Substitutions in a nanobody against a DUF4325 domain-containing protein

The target is a DUF4325 domain-containing protein from a Chloroflexota bacterium, possibly one domain of it: MDIALQAEPLYKDGSRSAGAQFAARLMAYLSESPDNRVVIDFSGVRTLGTGFADEAFGRLFLRLGAATFLSQLTFSNATRTVAASIDRAITMRVDSGASPEQFNNKVDS
The binder is a nanobody, numbered straight along the chain as shown, and it starts as: QVQLVESGGALVQPGGSLRLSCAASGFTDYIAIMRWYRQAPGKEREWVAGMISLSSVTSYEDSVKGRFTISRDDARNTVYLQMNSLKPEDTAVYYCNVFSSRNYWGQGTQVTVSS

Folding the sequences together gives this model.
């Protein structure tokens, strides 16, 4: 399945709830079979709204699990800013369980 | 010119170890996701391991979990796959894939596990 994100109504909406709806569609398809693949084309996409990126990719990563996300979902034609937004959205969700001690234990820093 | 070059593939006996390298050159774009795939003769290419750049979260296909480790060296712009306890079933061409402005693929490196 190839998705041109710039043309997607949910991307054009750009809200957090639109990101959640986009993620739900991807999850339904990707969870149906390990042979299902999605390529998201970011041509013409300059930025991702923080809430949209969090729901569309960050929460999706948690719900699919890393193996399904990394094996079945690919991205193309992303600017540096968009690629960083996806990475950050995933990282923030993964790090949401990190204890404050991890940041306070940088004695060697 | 953006390039990914894999190296380190070899013929090795069962139980042996190899480290594959994927040297990325010419990249000016942010690298967000790094992956290894493999393709055995007569089979489709399958995902093996992946890593999210910022979080360093890693994940592995079930058959290699506990034996393979994906890692990176930011200073050398290189992705590694450490393969331990190799089995004949691991025989394949191994490919590096990174996501930045697009998905880039290396040419592949042959790993053969045979007694």
């Amino acid at each position: 399945m190839d998705i041109a994100l710039q043309a997607e109504p949910l991307y054009k909406d750009g809200s957090r709830s639109a990101g959640a709806q986009f993620a739900a569609r991807l999850m339904a398809y990707l969870s149906e079979s390990p042979d299902n693949r999605v390529v998201i084309d970011f041509s013409g996409v300059r930025t991702l709204g923080t809430g949209f990126a969090d729901e569309a990719f960050g929460r999706l990563f948690l719900r699919l699990g890393a193996a399904t996300f990394l094996s079945q979902l690919t991205f193309s034609n992303a600017t540096r800013t968009v690629a960083a937004s996806i990475d950050r959205a995933i990282t923030m969700r993964v790090d949401s369980g990190a204890s404050p001690e991890q940041f306070n234990n940088k004695v060697d820093s | 010119q953006v390039q990914l070059v894999e190296s380190g593939g070899a013929l090795v006996q069962p139980g042996g170890s190899l480290r594959l390298s994927c040297a990325a050159s010419g990249f000016t774009d942010y690298i967000a996701i790094m992956r290894w795939y493999r393709q055995a003769p007569g089979k489709e290419r399958e995902w093996v391991a992946g890593m999210i750049s910022l979080s360093s979260v890693t994940s592995y296909e079930d058959s290699v979990k506990g034996r393979f480790t994906i890692s990176r060296d930011d200073a050398r712009n290189t992705v590694y796959l450490q393969m331990n306890s190799l089995k004949p079933e691991d025989t394949a061409v191994y490919y590096c894939n990174v996501f930045s402005s697009r998905n880039y693929w290396g040419q592949g490196t042959q790993v053969t596990v045979s007694s």

Structures and outcomes alike are computed, not measured: each verdict is a model's forecast of binding, based on the interface it predicts.

1. What verdict would you give T28S + S53L for binding the target? T28, in CDR1, uses its backbone to hydrogen-bond target R80, while S53, in CDR2, only grazes target D87. Unfavourable: predicted binding drops sharply, and the starting sequence stays the working design. The model finds no reliable placement for S28 or L53, so there are no new contacts to read. Putting greasy leucine near an acidic residue may be part of the problem, but the pair was never separated.

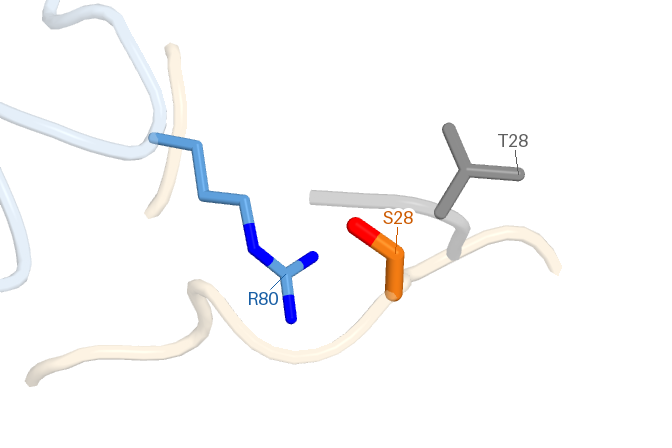
T28S laid onto the earlier design's pose, near target R80, with the old side chain gray, the new one orange and the target's residues blue. Throughout, dashed lines are the polar contacts of just the one model drawn; the text goes by what most predictions agree on, which may be fewer bonds.

2. Is L54S + R102Q an upgrade over the working design? L54, in CDR2, packs against target D87, R88 and T91, and its backbone hydrogen-bonds D87. R102, in CDR3, makes only slight contact with target N77. Yes, it's a predicted upgrade, and both substitutions are carried forward. S54 now adds a side-chain hydrogen bond to D87, and Q102 bonds to and packs on N77. Small or uncharged polar groups probably suit these polar neighbours, though the round can't divide the gain between them.

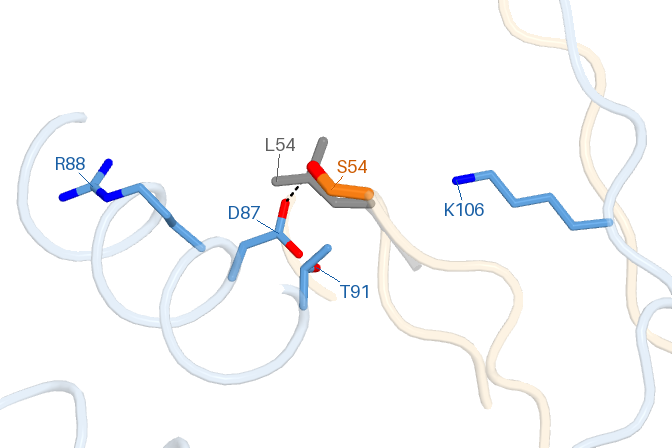
L54S, drawn with target D87, R88, T91 and K106.

3. Is the effect of Y30N + S100N on affinity positive, negative or null? Y30, in CDR1, packs on target A83, A84 and D87 and hydrogen-bonds D87. S100, in CDR3, lightly touches A83. Null, by prediction: binding is about the same, and the working design is unchanged. N30 has no steady contact and N100 still only brushes A83. Elsewhere, binder D29 now packs on R80 and S54 bonds to T91, while Q102 loses its bond to N77. Gains and losses may roughly cancel, which would suggest that Y30's contacts are not indispensable.

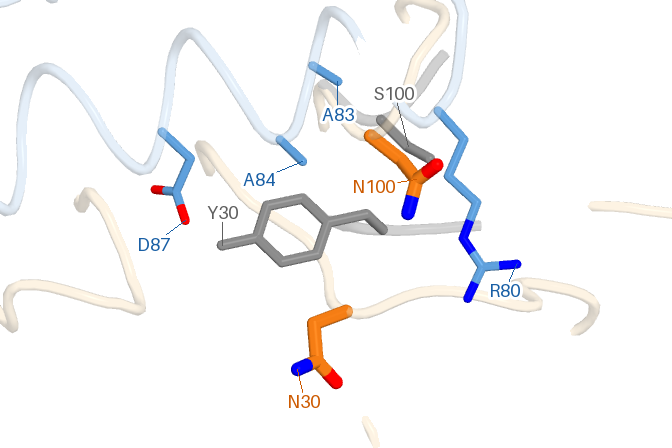
Y30N and S100N, drawn with target R80, A83, A84 and D87.

4. Should Q102V go forward? Q102, in CDR3, hydrogen-bonds target N77 and packs on it. No; it is predicted to undermine binding, by a clear but not drastic margin, so Q102 stays. V102 merely skims N77. Valine's side chain cannot hydrogen-bond, which probably explains the loss, and here the substitution stands alone.

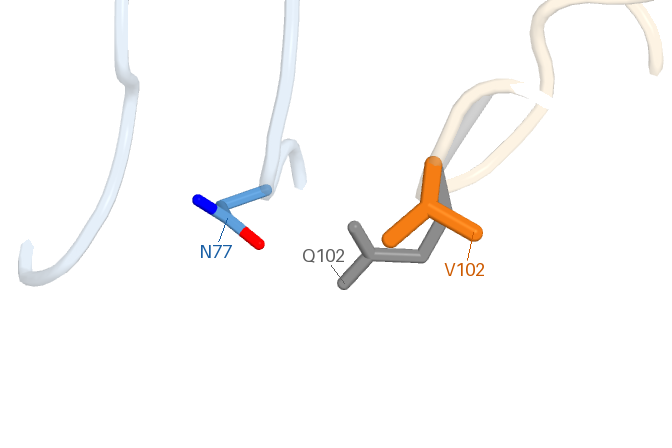
Q102V, drawn with target N77.

5. What verdict would you give S53R + F99V? S53 still only grazes target D87. F99, in CDR3, packs on target F75, A78 and A83. Unfavourable: a large predicted fall in binding, and neither is kept. R53 touches D87 no more than serine did, and V99 keeps F75 but loses both alanines. Q102 also lets go of N77. Valine is smaller than phenylalanine and has no ring, so it likely fills this greasy patch less well, although R53 may share the blame.

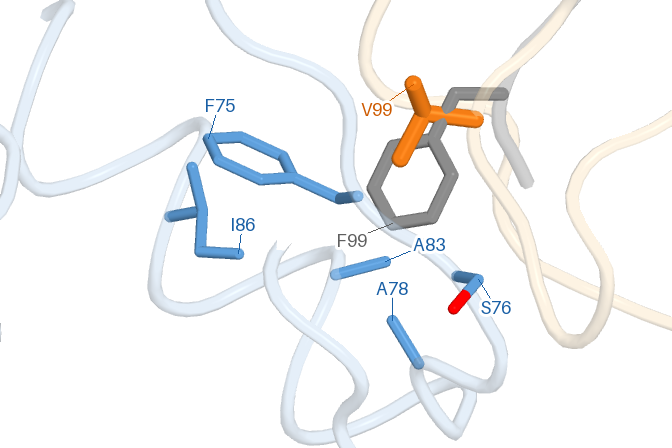
F99V, drawn with target F75, S76, A78, A83 and I86.

6. Is S55T + S100A an upgrade over the working design? S55, in CDR2, packs on target T91, and S100 lightly touches A83. Yes, a predicted upgrade, and both changes join the working design. T55 packs on T91 and also reaches V94, while A100 has no steady contact. The pose shifts: S54 gains a bond to T91 and Q102 one to the backbone of A78, but Y30 loses its bond to D87. Threonine's extra methyl group plausibly helps beside V94; the part played by A100 is unknown.

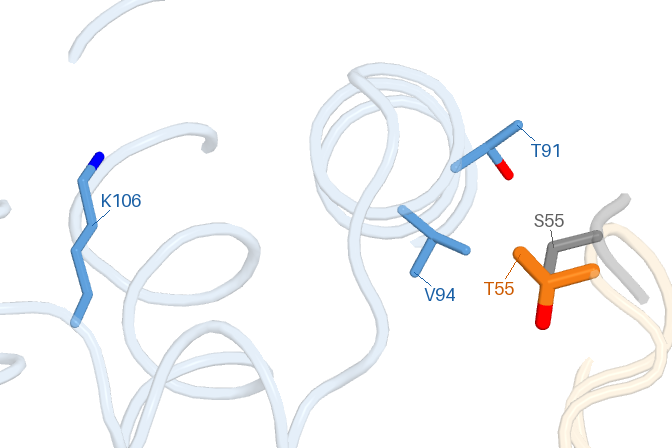
S55T, drawn with target T91, V94 and K106.

7. Is the effect of Y30F + R35Q on affinity positive, negative or null? After the shift, Y30 only brushes target D87. R35, in CDR1, has a side chain that hydrogen-bonds the backbone of target L70 and L73. Negative, and strongly so by prediction; the working design stands. F30 packs on D87, but Q35 scarcely meets L70, and both backbone bonds are gone. Glutamine is polar but shorter and uncharged, so it may not replace arginine here. Y30F is not cleared or condemned by this round.

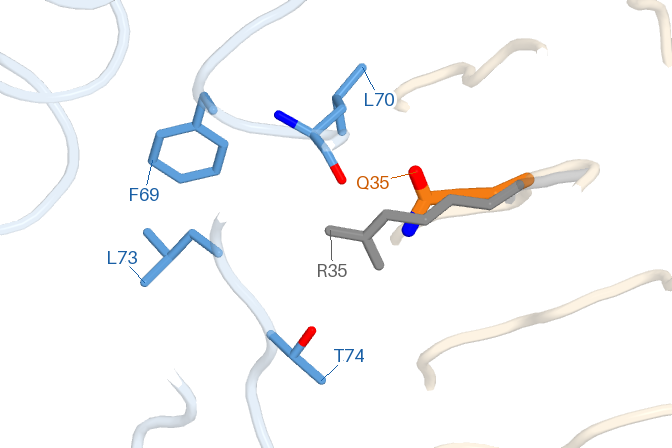
R35Q, drawn with target F69, L70, L73 and T74.

8. Should V57N + S101P go forward? V57, in CDR2, lightly touches target F61, A66 and V94. S101, in CDR3, pairs backbone to backbone with target A78. No; the pair is predicted to undermine binding badly, and neither is kept. N57 retains only a slight touch on F61. P101 packs on A78, T79 and R80 but loses the backbone bond. Proline has no backbone N–H to give, a likely handicap at a backbone contact, though V57N may contribute too.

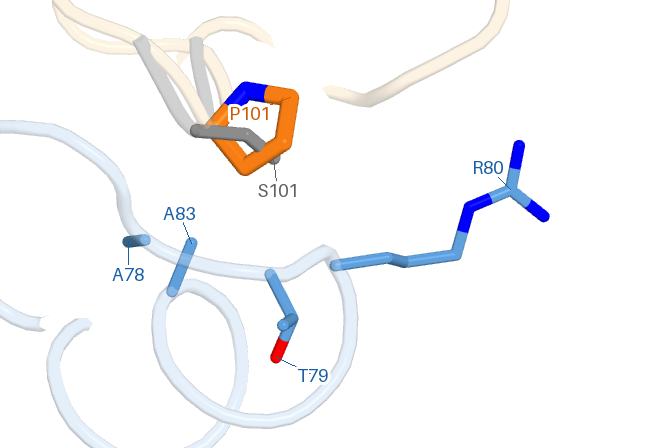
S101P, drawn with target A78, T79, R80 and A83.

9. What verdict would you give T28V + S54T? T28 now only skims target R80, while S54 hydrogen-bonds both D87 and T91. Unfavourable: predicted binding falls steeply, and the working design keeps T28 and S54. Neither V28 nor T54 holds a steady contact, and Q102 loses its grip on N77 and A78. Threonine can still hydrogen-bond, so its added bulk may be what disturbs position 54, but T28V clouds the reading.

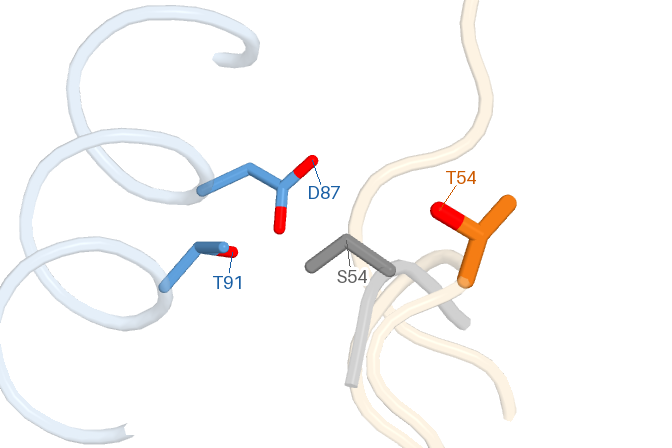
S54T, drawn with target D87 and T91.

10. Is T28D + N103M an upgrade over the working design? T28 still only skims target R80. N103, in CDR3, uses its side chain to hydrogen-bond the backbone of target F75. No, it's a downgrade, and a large one by prediction, so neither is adopted. D28 finds no steady contact, despite the opposite charge on R80. M103 packs on T74 and F75 but cannot replace asparagine's hydrogen bond, a probable part of the loss. Y30 regains its bond to D87, yet Q102 again loses N77 and A78.

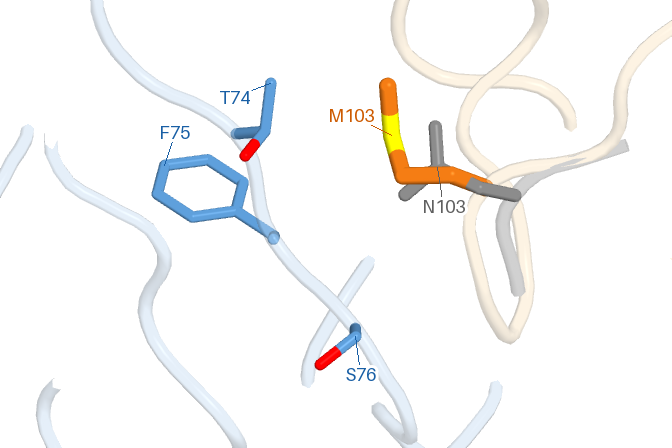
N103M, drawn with target T74, F75 and S76.

11. Is the effect of S54Y + S101N on affinity positive, negative or null? S54 hydrogen-bonds target D87 and T91, and S101 pairs with the backbone of A78. Negative, with a large predicted loss; the working design is unchanged. The model places neither Y54 nor N101 with confidence, so the contacts explain little. Tyrosine's size is one suspect at position 54, but this round alone can't separate the two.

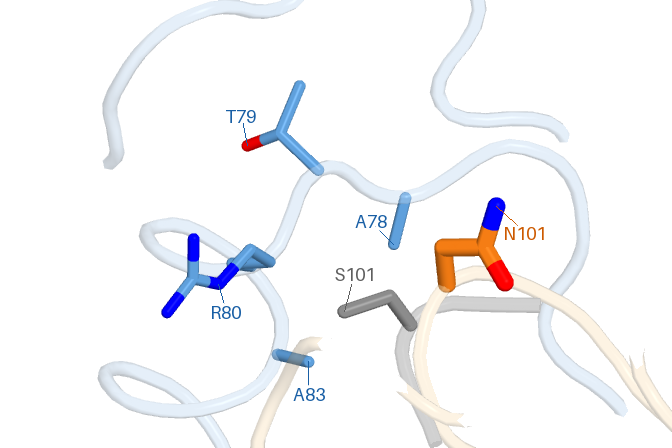
S101N, drawn with target A78, T79, R80 and A83.

12. Should R35T go forward? R35 hydrogen-bonds the backbone of target L70 and L73. No; on its own it is predicted to undermine binding severely, so R35 stays. T35 has no steady contact. D29 loses its salt bridge with R80 and Q102 its hold on N77, even as Y30 regains a bond to D87. Threonine is probably too short to do arginine's job.

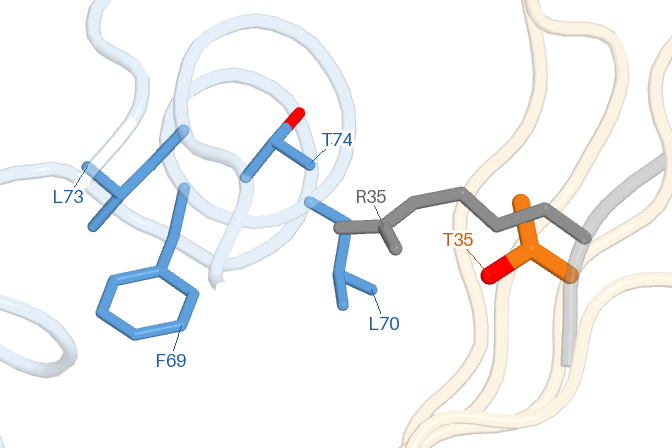
R35T, drawn with target F69, L70, L73 and T74.

13. What verdict would you give S101G? S101 pairs backbone to backbone with target A78. Neutral: predicted binding is flat, and S101 remains. G101 pairs with both N77 and A78, while Q102 loses its bond to the backbone of A78. Glycine has no side chain, so serine's own side chain seems to add little here.

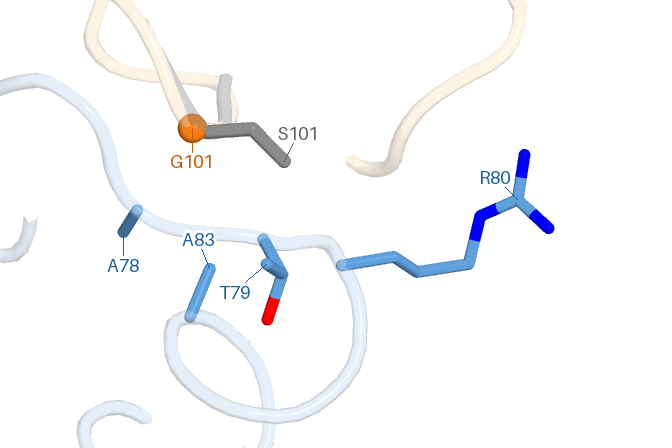
S101G, drawn with target A78, T79, R80 and A83.

14. Is F99T + S101K an upgrade over the working design? F99 packs on target F75, A78 and A83, and S101 pairs with the backbone of A78. No, it's a steep predicted downgrade, and both are dropped. Neither new residue gets a reliable placement. Threonine is small and partly polar, a doubtful stand-in for an aromatic ring, but lysine's effect can't be separated from it.

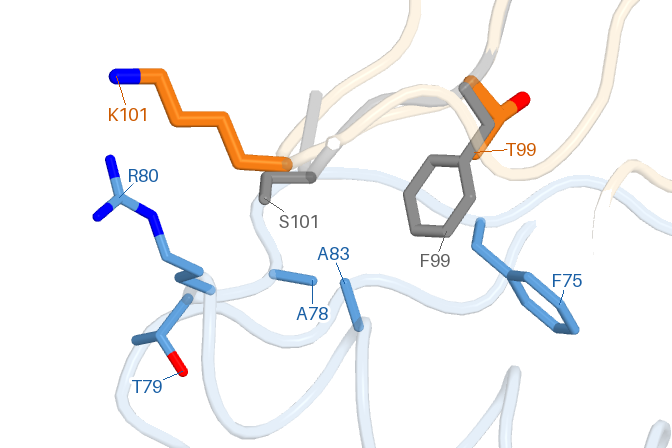
F99T and S101K laid onto the earlier design's pose, with target F75, A78, T79, R80 and A83.

15. Is the effect of F99Y + S101A on affinity positive, negative or null? The same two residues are in play, F99 on target F75, A78 and A83, and S101 on the backbone of A78. Negative, again by a large predicted margin, and the working design holds. Neither Y99 nor A101 is placed with confidence. Tyrosine keeps the ring but adds a hydroxyl, which may be unwelcome in a greasy patch; that remains a guess while the two are paired.

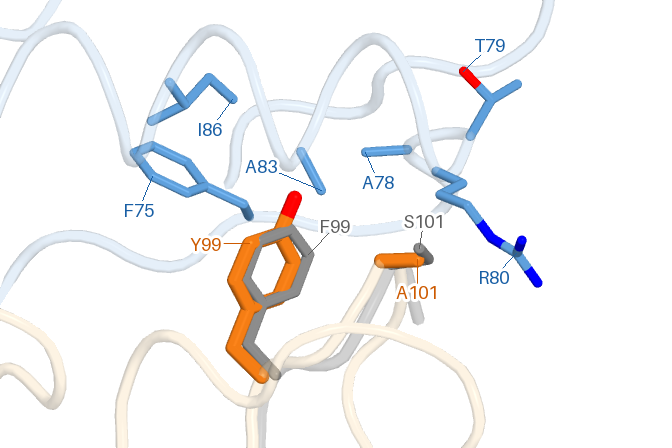
S101A and F99Y, drawn with target F75, A78, T79, R80, A83 and I86.

16. Should R35P go forward? R35 still bonds to the backbone of target L70 and L73. No; it is predicted to undermine binding heavily, and R35 is retained. P35 only grazes L70, the pose shifts, and Q102 loses its bonds to the backbone of N77 and A78. Proline's side chain cannot hydrogen-bond, which likely accounts for some of the damage.

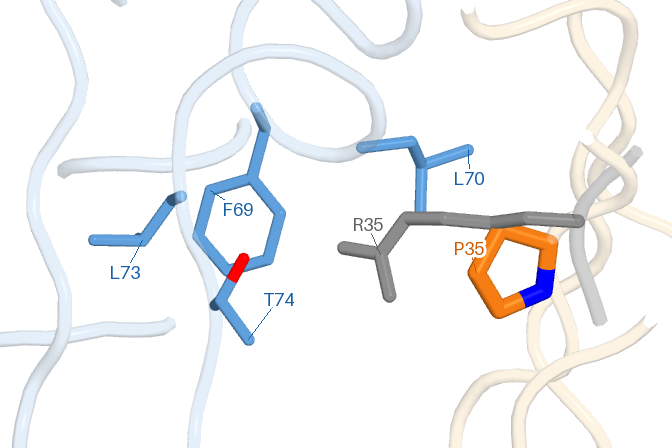
R35P, drawn with target F69, L70, L73 and T74.

17. What verdict would you give S101T? S101 pairs backbone to backbone with target A78. Favourable: predicted binding goes up, and T101 enters the working design. T101 pairs with N77 as well as A78, while Q102 loses its bond to the backbone of A78. G101 showed the same changes without a gain, so these contacts don't explain the improvement.

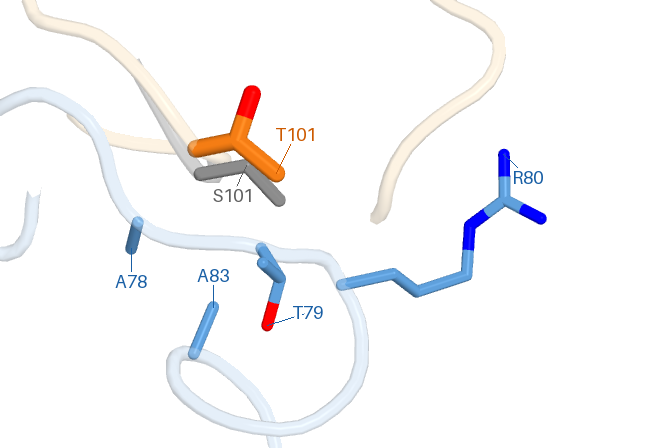
S101T, drawn with target A78, T79, R80 and A83.

18. Is S54Y an upgrade over the working design? S54 hydrogen-bonds target D87 and T91. No, it's a large predicted downgrade, and S54 stays. Y54 barely meets D87, and D29 loses its salt bridge with R80, though V57 now packs on V94. With no partner this time, the loss belongs to tyrosine, which is probably too bulky for a spot that suits serine.

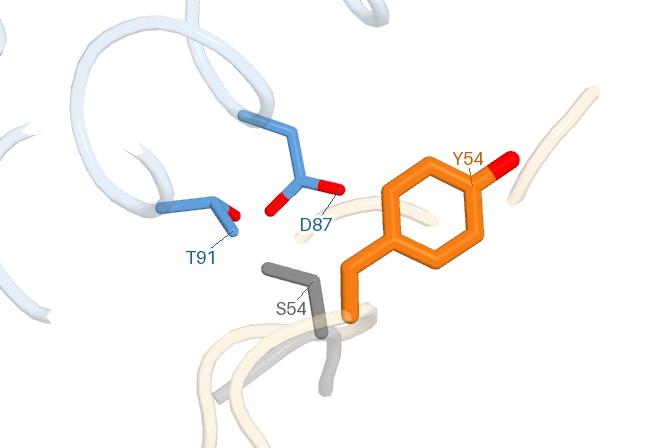
S54Y, drawn with target D87 and T91.

The best design overall is therefore the one from round 17, carrying L54S, R102Q, S55T, S100A and S101T, and it is predicted to bind far better than the start: QVQLVESGGALVQPGGSLRLSCAASGFTDYIAIMRWYRQAPGKEREWVAGMISSTSVTSYEDSVKGRFTISRDDARNTVYLQMNSLKPEDTAVYYCNVFATQNYWGQGTQVTVSS

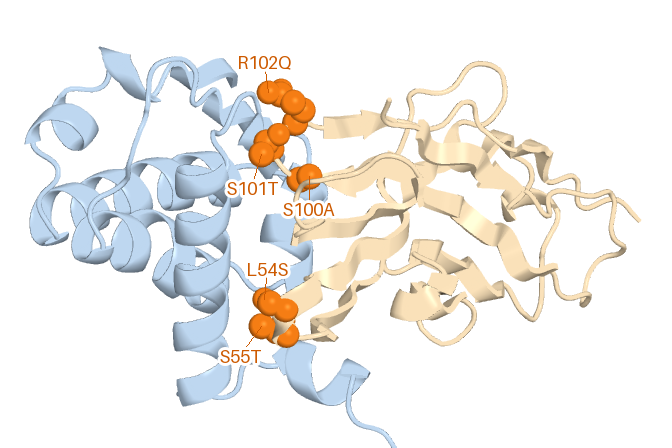
The whole final complex, with the target pale blue, the binder pale orange and the side chains that differ from the start shown as orange spheres.

What does this target want from a binder? The predictions favor arginine at 35, where its side chain reaches the backbone of L70 and L73; threonine and proline each fail there alone, and glutamine fails in company. At 54 they favor a small polar serine facing D87 and T91. Tyrosine fails there alone, and threonine fails beside another change.

In CDR3, the predictions favor a side chain that can hydrogen-bond N77 at 102, since glutamine beats valine directly. Position 101 works through its backbone: threonine does best, glycine matches serine, and proline is a poor bet, though it was tried only with V57N. Phenylalanine at 99 sits on F75, A78 and A83. Valine, threonine and tyrosine all accompany large losses, but always with a partner, so keeping phenylalanine is sensible rather than proven. The same caution covers asparagine at 103 and threonine at 55, which packs on T91 and V94.

Positions 28, 30, 53 and 100 remain unsettled, because none was changed alone. What the predictions advise against is trading a hydrogen-bonding side chain for a greasy one at 102, shortening the arginine at 35, or crowding position 54.